The target is a FixH family protein from Methylobacterium, and the binder is a 77-residue minibinder.

Target sequence: MGTGVALASSFSRGSSDPYAFELVEREVKQGYGTTILVRLVDERTGKVVPDAVLFISRIDMSPHGMAAMTAPLELQADTMPGYYRFETDLSMEGAWALTLAAKIPGHPNPIQRRLVLQAVP

Starting binder sequence: MKSDDEIEDIILKFFKKAQEKRAKGKEFTIDEIVQLIMDEFGLTSEDDRSKVMNVLIERFGFSPDEEEYYVLNIPLQ

The two are predicted to dock like this:
């Protein structure tokens, strides 16, 4: 039952969409003022998607079972289309999950992805 | 009375502002997001409010559960 529900959500959203968020670097420093850079890529062409509108961003320690441990994300001014740069304060080393959602104009479904990055010393 | 497509365009413009300016992430319920959008664009009718809510749910994938929190990057100054 639960597996079927999760599969249906992934199937209706993921199977028809060639778009993926990518971390530019999967390891970032633990501490204040850490930069996280992501881009949205069309996997059919390998090119960034320059016109998507980001509307959800969240980072938390759910990979360590601590989903309530969040960190601030400050989206920086977009000077490179298709890239999204955040400043954050990562209080702990370890795995953090970054959940992002964007809407591509003219595309019927939002793109939502969960990325795991490592906060290192 | 605004169409669903016009409401979607309004919502996209609302979120696009965060991509053009520095914006802080903050936690919001879906009701709070609806209100922020209404305030930004001067919408006041209950019909518009219902359409904003429905478009967020149907086209952006927000949950109607008021206990859910979403972190948005929007200009809040």
């Amino acid at each position: 039952m639960g597996t079927g529900v999760a599969l249906a959500s992934s199937f209706s959203r993921g199977s028809s969409d060639p778009y993926a968020f990518e971390l530019v670097e999967r390891e970032v420093k633990q501490g204040y003022g850490t930069t996280i850079l992501v881009r949205l890529v069309d996997e059919r062409t390998g090119k960034v998607v320059p016109d998507a509108v980001l509307f959800i961003s969240r980072i938390d320690m759910s990979p360590h079972g601590m989903a309530a441990m969040t960190a601030p994300l400050e989206l920086q001014a977009d000077t490179m289309p298709g890239y999204y740069r955040f400043e954050t304060d990562l209080s702990m080393e370890g795995a953090w999950a970054l959940t992002l959602a964007a809407k591509i104009p003219g595309h019927p479904n939002p793109i939502q992805r969960r990325l795991v990055l490592q906060a290192v010393p | 009375m605004k169409s669903d497509d016009e409401i979607e365009d309004i919502i996209l413009k609302f979120f696009k502002k965060a991509q053009e300016k520095r914006a802080k992430g903050k936690e919001f319920t879906i009701d709070e997001i609806v209100q922020l959008i209404m305030d930004e664009f001067g919408l006041t009718s209950e019909d518009d409010r219902s359409k904003v809510m429905n478009v967020l749910i149907e086209r952006f994938g927000f949950s109607p559960d008021e206990e859910e929190y979403y972190v948005l990057n929007i200009p809040l100054q």

Every structure described here was modelled and every verdict on binding was computed from the modelled interface; nothing was measured.

The first round tested V to P at position 71, in the binder's second strand. Relative to the parent, which here was the starting design, the mutated binder is predicted to bind better. V71 had made only light contact with the target's F55, I56 and S57. P71 sat firmly against V5, I56, S57 and R58 of the target and formed a backbone-to-backbone hydrogen bond with S57. Elsewhere, the binder's E27 gained a salt bridge with the target's R58, while the binder's Q19 lost its hydrogen bond to the backbone of A52 and its contact with V53. The nonpolar proline ring probably suits the nonpolar surface offered by V5 and I56. P71 was carried forward into the new parent.

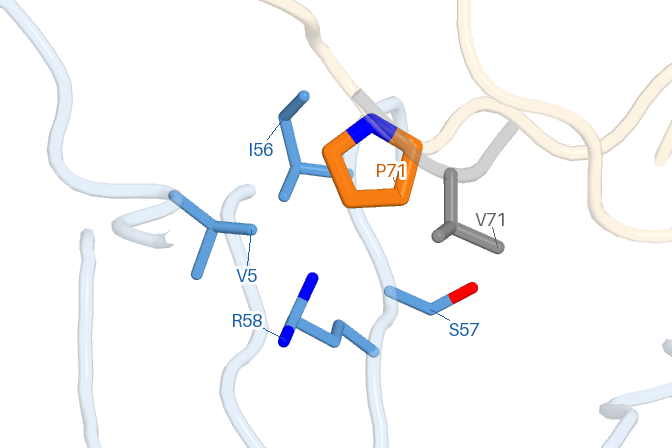
Close-up of V to P at position 71, with the old side chain in gray, the new one in orange and the target's V5, I56, S57 and R58 in blue. Dashes in these pictures mark polar contacts in a single prediction; the discussion ignores those that don't recur across predictions.

The next round made the mutation Q to S at position 19, in the binder's first helix. With S19 in place, the target is predicted to be engaged worse than by the parent. The side chain of Q19 had hydrogen-bonded to the backbone of the target's L54 and rested against Y84. S19 kept only faint contact with L54 and L75. Three neighboring links were lost as well: the salt bridge from the binder's R22 to the target's E74, and the backbone hydrogen bonds from the binder's A23 and G25 to the target's L75 and L73. Serine is polar too, but it is probably too short to reach what glutamine reached. The parent was kept.

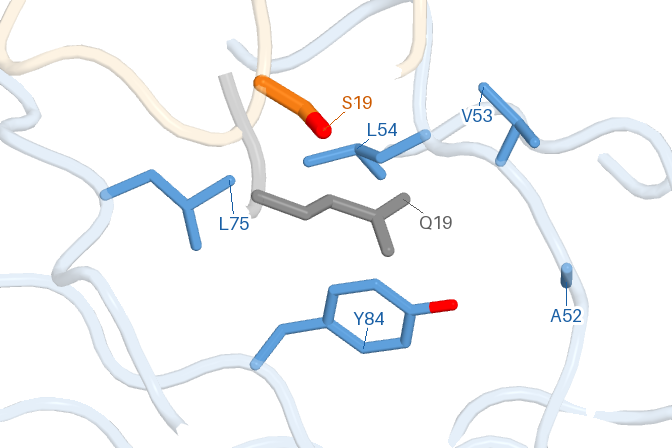
Close-up of Q to S at position 19, with the target's A52, V53, L54, L75 and Y84.

Three mutations were then made together: Q to H at position 19, R to M at position 22, in the loop after the first helix, and E to M at position 68, in a loop before the second strand. In the model, the binder bearing all three underperformed the parent. None of the new side chains held a lasting contact with the target. Q19 had bonded to the backbone of L54 and R22 had paired with E74, whereas E68 had only grazed G4 and A6. The backbone bonds from A23 and G25 were lost again, as was the contact between P71 and the target's V5. Methionine carries no charge, so it cannot replace arginine's salt bridge with E74, which may be part of the cause. The round cannot divide the blame among the three, and the parent stayed as it was.

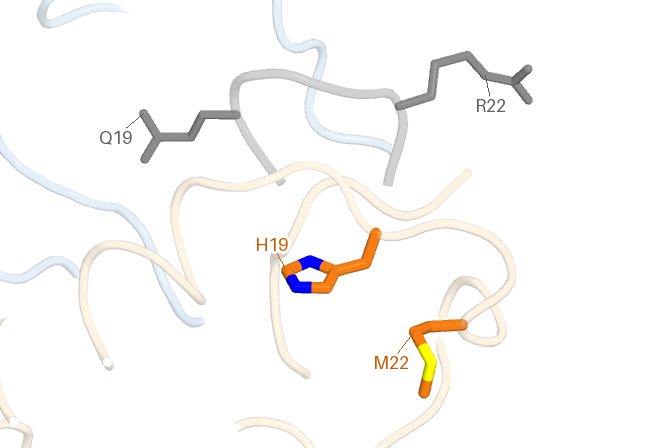
Close-up of Q to H at position 19 and R to M at position 22, with the old binder laid onto the new pose; no target residue is close enough to be drawn.

The following round tested L to F at position 76, in the loop near the binder's C-terminus. Following this mutation, the target is expected to be bound about as well as by the parent. Both L76 and F76 lay against the target's E74, and the only other change noted was that P71 lost its contact with V5. One nonpolar side chain had replaced another against the same residue, which probably explains why so little changed. The mutation was not kept.

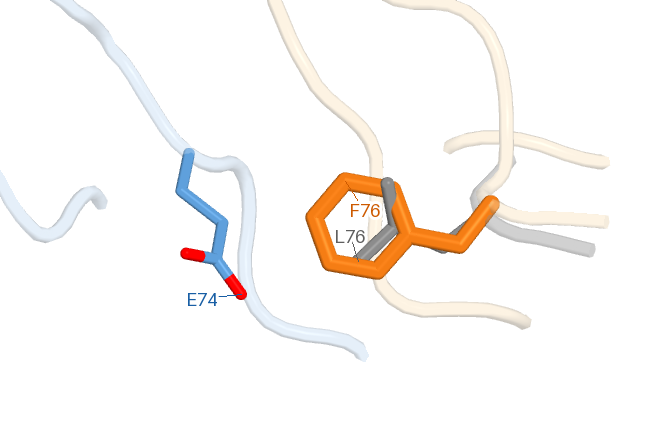
Close-up of L to F at position 76, with the target's E74.

At position 59, in the binder's third helix, R was changed to Q, and predicted binding deteriorated versus the parent. R59 had formed a hydrogen bond to the target's K103 through its own backbone, not its side chain. Q59 lost that bond and kept only weak contact with K103, P108, N109 and P110. Two nonpolar contacts appeared elsewhere, from the binder's Y70 to the target's A6 and from L72 to I56, while P71 again lost V5. The gains evidently did not make up for the losses, and the missing bond to K103 is the likeliest reason. The parent went on unchanged.

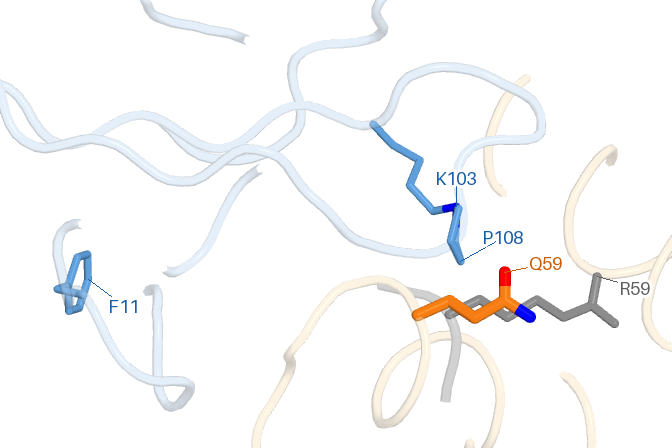
Close-up of R to Q at position 59, with the target's F11, K103 and P108.

The next mutation was E to W at position 20, in the first helix. Relative to the parent, the W20 binder is predicted to bind worse. E20 had made slight contact with the target's A77, and the large aromatic ring of W20 settled against both Q76 and A77. Yet the backbone bonds from A23 to L75 and from G25 to L73 were lost, and Q19 exchanged its contact with Y84 for one with L75. The bulk of tryptophan may have disturbed the strand pairing close by, so that more contact at position 20 itself did not mean a better interface. E20 was retained.

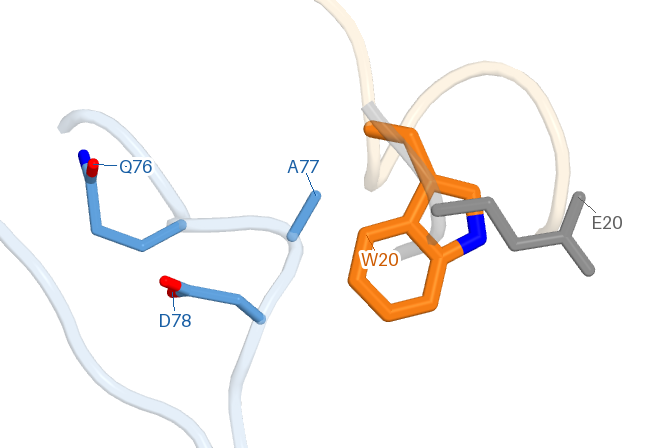
Close-up of E to W at position 20, with the target's Q76, A77 and D78.

Another round combined L to R at position 12, in the first helix, with A to K at position 23 and K to R at position 24, both in the first strand. With all three in place, the target is predicted to be engaged far worse than by the parent. L12 had nestled against V53, K103 and P105 of the target, A23 had paired with L75 backbone to backbone, and K24 had lightly touched L73. For the mutant, the model gave no trustworthy placement on the target, so its new contacts cannot be read. A charged arginine would be a poor match for the nonpolar V53 and P105, and would also face the positive charge of K103, which makes R12 a plausible culprit. The mutations were not separated, however, so this remains a suspicion. The parent was kept.

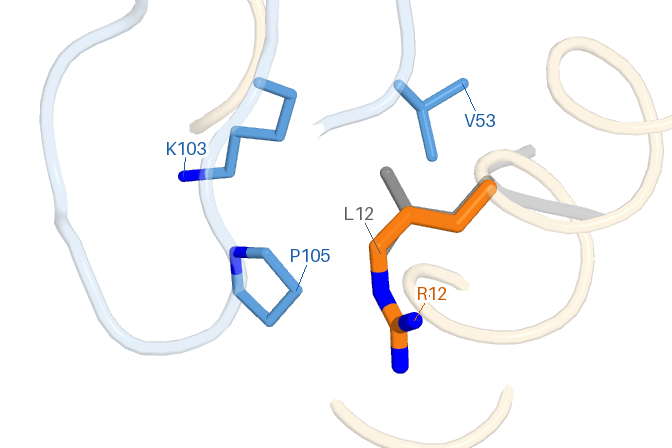
Close-up of L to R at position 12, with the target's V53, K103 and P105.

The next round changed L to V at position 72, in the second strand beside P71. The V72 binder outperformed the parent in the prediction. The residue's own contacts hardly changed, since both L72 and V72 only skimmed the target's F55 and I56. The differences lay around it: the binder's N73 gained a backbone-to-backbone hydrogen bond with F55 and gave up its contact with L75, Q19 regained V53, and P71 lost V5. The extra backbone bond at N73 may account for the gain, though the contacts do not show how the smaller valine would bring it about. V72 joined P71 in the new parent.

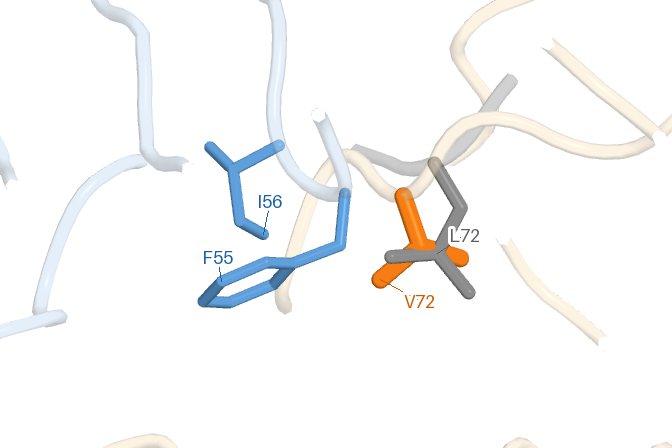
Close-up of L to V at position 72, with the target's F55 and I56.

K was then replaced by L at position 2, in the loop at the binder's N-terminus. Following this mutation, the target is expected to be bound about as well as by the parent. Neither K2 nor L2 held any steady contact with the target, and no other contact was seen to change. A residue that does not meet the target probably has little direct say in binding, even when a charge is removed. K2 stayed.

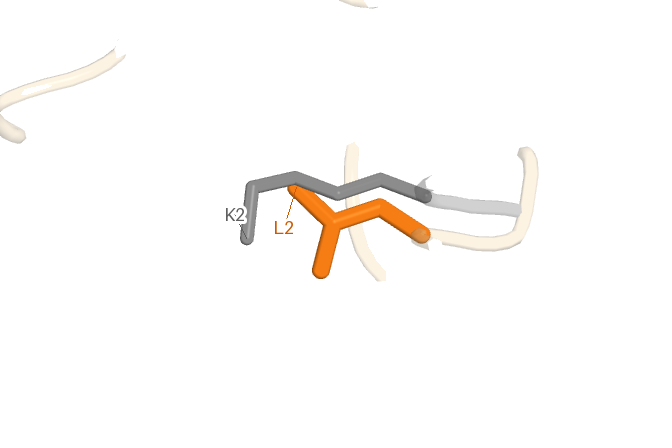
Close-up of K to L at position 2; no target residue is close enough to be drawn.

D to E at position 65, in the loop between the third helix and the second strand, came next, and predicted binding held about steady versus the parent. Neither D65 nor E65 kept a lasting contact with the target. The one shift was at Q19, which moved from V53 to L75. The two acids carry the same charge and differ little in size, which fits the flat result. D65 was retained.

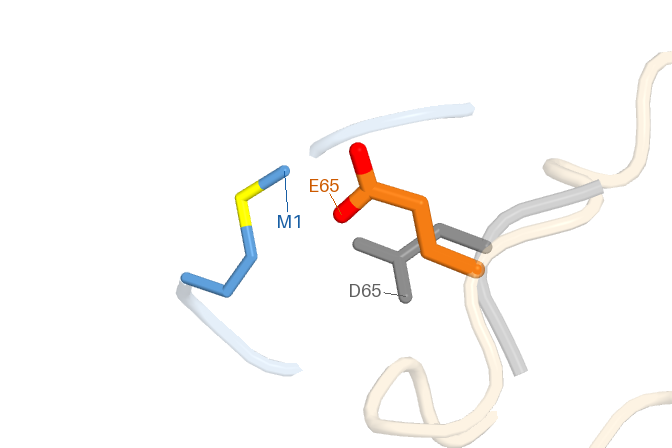
Close-up of D to E at position 65, with the target's M1.

Position 59 was then revisited with R to F. Relative to the parent, the F59 binder is predicted to bind about the same. Like R59, F59 kept the backbone hydrogen bond to the target's K103, and its aromatic ring also lay against P108. The added nonpolar contact did not bring a clear gain, although losing arginine's charge did no evident harm either. On its own the mutation was not carried forward.

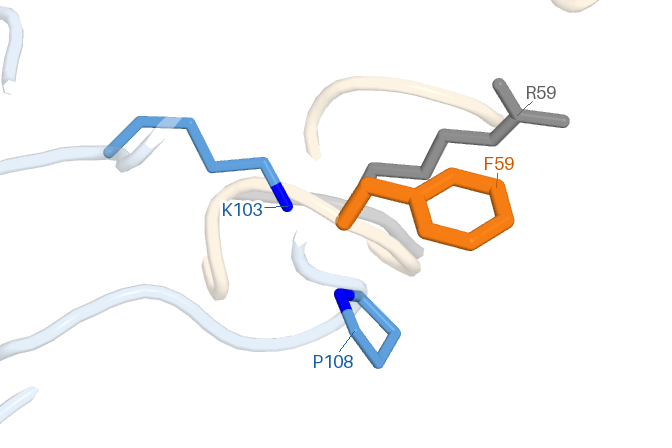
Close-up of R to F at position 59, with the target's K103 and P108.

The same R to F at position 59 was next combined with E to A at position 67, in the loop before the second strand, and P to L at position 75, near that strand's end. With the three in place, the target is predicted to be engaged better than by the parent. F59 again bonded to K103 through its backbone and rested against P108. Neither position 67 nor position 75 made steady contact with the target before or after the change. Elsewhere, N73 gained contact with F55, and Q19 moved from V53 to L75. Because F59 alone had left the prediction about level, the gain seems to need A67, L75 of the binder, or the combination, and the contacts do not say which. All three mutations entered the new parent.

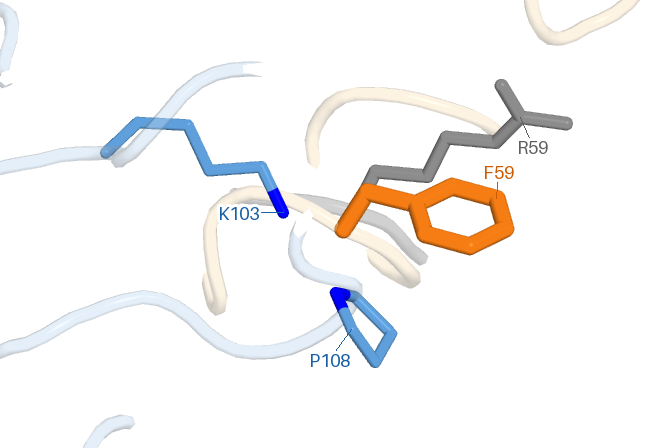
Close-up of R to F at position 59 from the triple mutant, with the target's K103 and P108.

The following round tested R to Q at position 22. In the model, the binder bearing Q22 underperformed the parent. R22 had held the target's E74 by a salt bridge; Q22 still reached E74, but with a hydrogen bond only. The binder's L76 also lost its contact with E74. Glutamine is polar but uncharged, so it probably holds the acidic E74 less strongly than arginine does. R22 was retained.

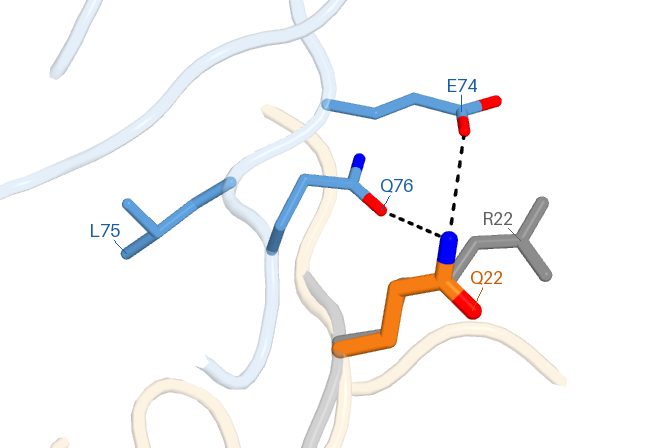
Close-up of R to Q at position 22, with the target's E74, L75 and Q76.

G was then changed to S at position 25, in the first strand. Following this mutation, the target is expected to be bound better than by the parent. G25 had only brushed against the target's S57 and L73. The side chain of S25 hydrogen-bonded to the backbone of S57, and its backbone paired with that of L73. P71 also recovered its contact with V5. Glycine has no side chain to offer a hydrogen bond, whereas serine adds a small polar one, and that is probably the advantage. S25 became part of the parent.

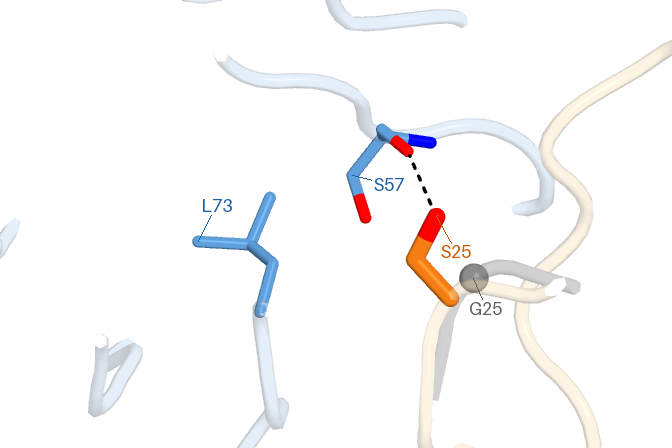
Close-up of G to S at position 25, with the target's S57 and L73.

At position 69, in the loop leading into the second strand, Y was replaced by K, and predicted binding held about steady versus the parent. Y69 had made slight contact with the target's T3, G4 and A6, and K69 touched only T3, also slightly. With so little contact to lose, exchanging an aromatic ring for a charged chain probably mattered little. Y69 was retained.

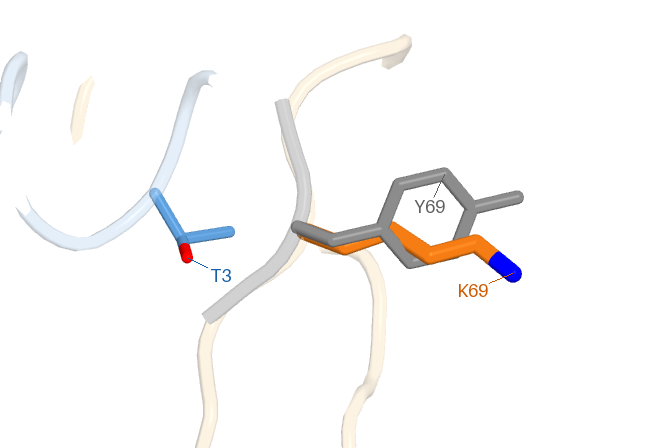
Close-up of Y to K at position 69, with the target's T3.

Position 20 was tried again, this time with E to Q. Relative to the parent, the Q20 binder is predicted to bind about the same. E20 had lightly touched the target's A77, and Q20 lightly touched A77 and D78. Glutamine is close to glutamate in size, and the lost charge had no firm partner on the target, which may be why nothing much changed. E20 stayed in the parent.

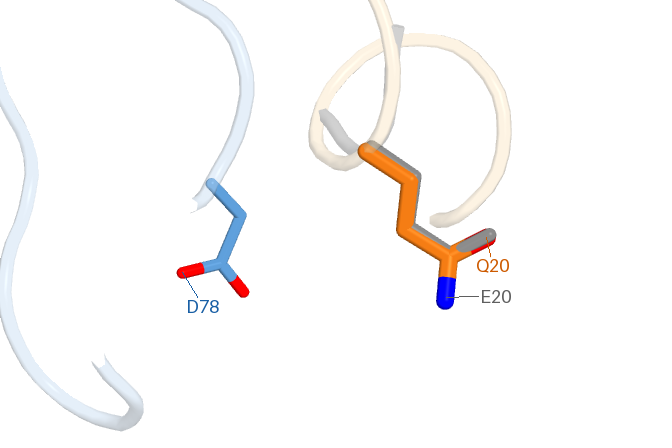
Close-up of E to Q at position 20, with the target's D78.

Three contact residues were then changed at once: F to I at position 15, in the first helix, and P to F at position 71 and N to K at position 73, both in the second strand. With these in place, the target is predicted to be engaged far worse than by the parent. F15 had lain against the target's F55. P71 had touched V5, I56, S57 and R58 and bonded with the backbone of S57. N73 had bonded with the backbone of F55, rested against that same residue, and hydrogen-bonded to S57. The model could not place the mutant reliably, so nothing can be said of the new contacts. Changing three established contacts together probably removed too much, but no single mutation can be blamed. The parent was unchanged.

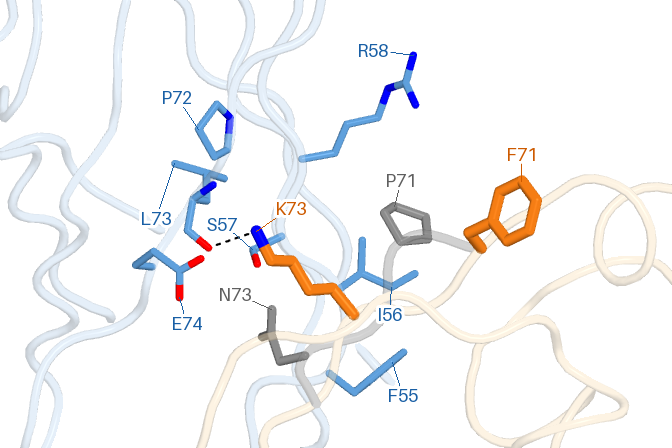
Close-up of N to K at position 73 and P to F at position 71, with the target's F55, I56, S57, R58, P72, L73 and E74.

The round after that tested E to L at position 27, in the first strand. The L27 binder performed about like the parent in the prediction. E27 had formed a salt bridge with the target's R58, and L27 held no steady contact at all. Losing a charge pair would ordinarily be expected to cost something, but here it made no clear difference, and the contacts do not show why. L27 was not carried forward.

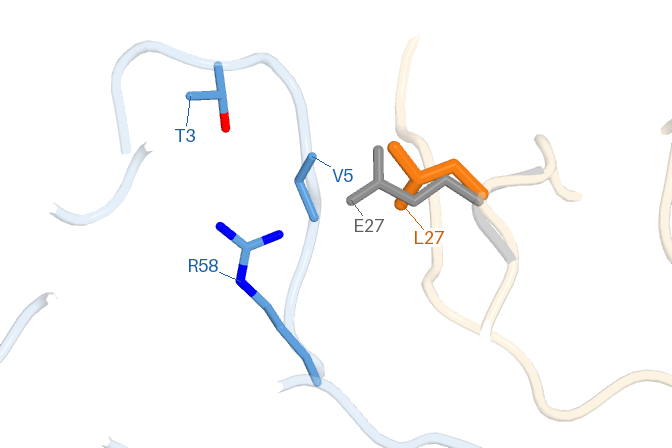
Close-up of E to L at position 27, with the target's T3, V5 and R58.

The best design overall was therefore the parent that already carried S25, F59, A67, P71, V72 and L75. It is predicted to bind far better than the starting design.

Final binder sequence: MKSDDEIEDIILKFFKKAQEKRAKSKEFTIDEIVQLIMDEFGLTSEDDRSKVMNVLIEFFGFSPDEAEYYPVNILLQ

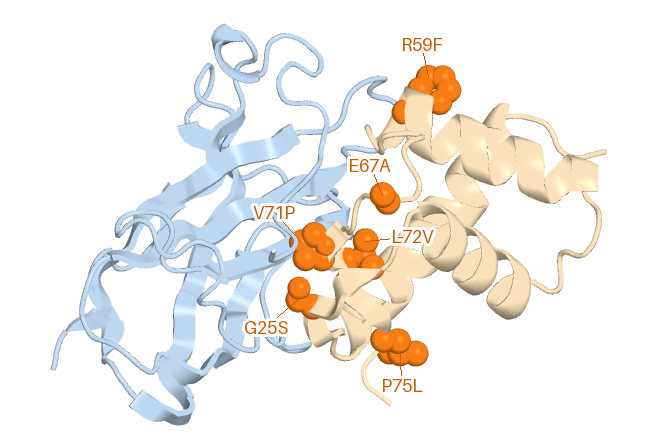
The whole final complex, with the target in pale blue, the binder in pale orange and the side chains that differ from the start as orange spheres.

Taken together, the predictions favor a binder that offers this target a nonpolar helix face, a well-paired strand edge and a few well-placed polar groups. On the first helix, L12 and F15 meet V53, K103, P105 and F55 of the target, and nonpolar side chains look suited there. Arginine at 12 and isoleucine at 15 appeared only in groups that failed badly, so the case against each is suggestive. Position 19 favors glutamine, whose side chain can reach the target's backbone at A52 and L54; serine was predicted to be worse, as was histidine in company with other changes. Position 22 favors arginine opposite the acidic E74, since uncharged glutamine fared worse even while still bonded to it.

In the binder's strands, the predictions favor keeping the backbone pairing of positions 23 and 25 with the target's L75 and L73, and a small polar serine at 25. Proline at 71, valine at 72 and asparagine at 73 suit the stretch from F55 to R58, although phenylalanine at 71 and lysine at 73 were tested only together, alongside a third change. At 59, what seems to matter is the backbone bond to K103: arginine and phenylalanine kept it, and glutamine lost it and fared worse.

Other positions appear forgiving. Single changes at 2, 65, 69 and 76 left the prediction about level, as did losing the salt bridge at 27. Position 20 accepted glutamine but not bulky tryptophan. What the predictions advise against is gaining contact at one residue at the expense of the pairing beside it, and changing several established contacts at once.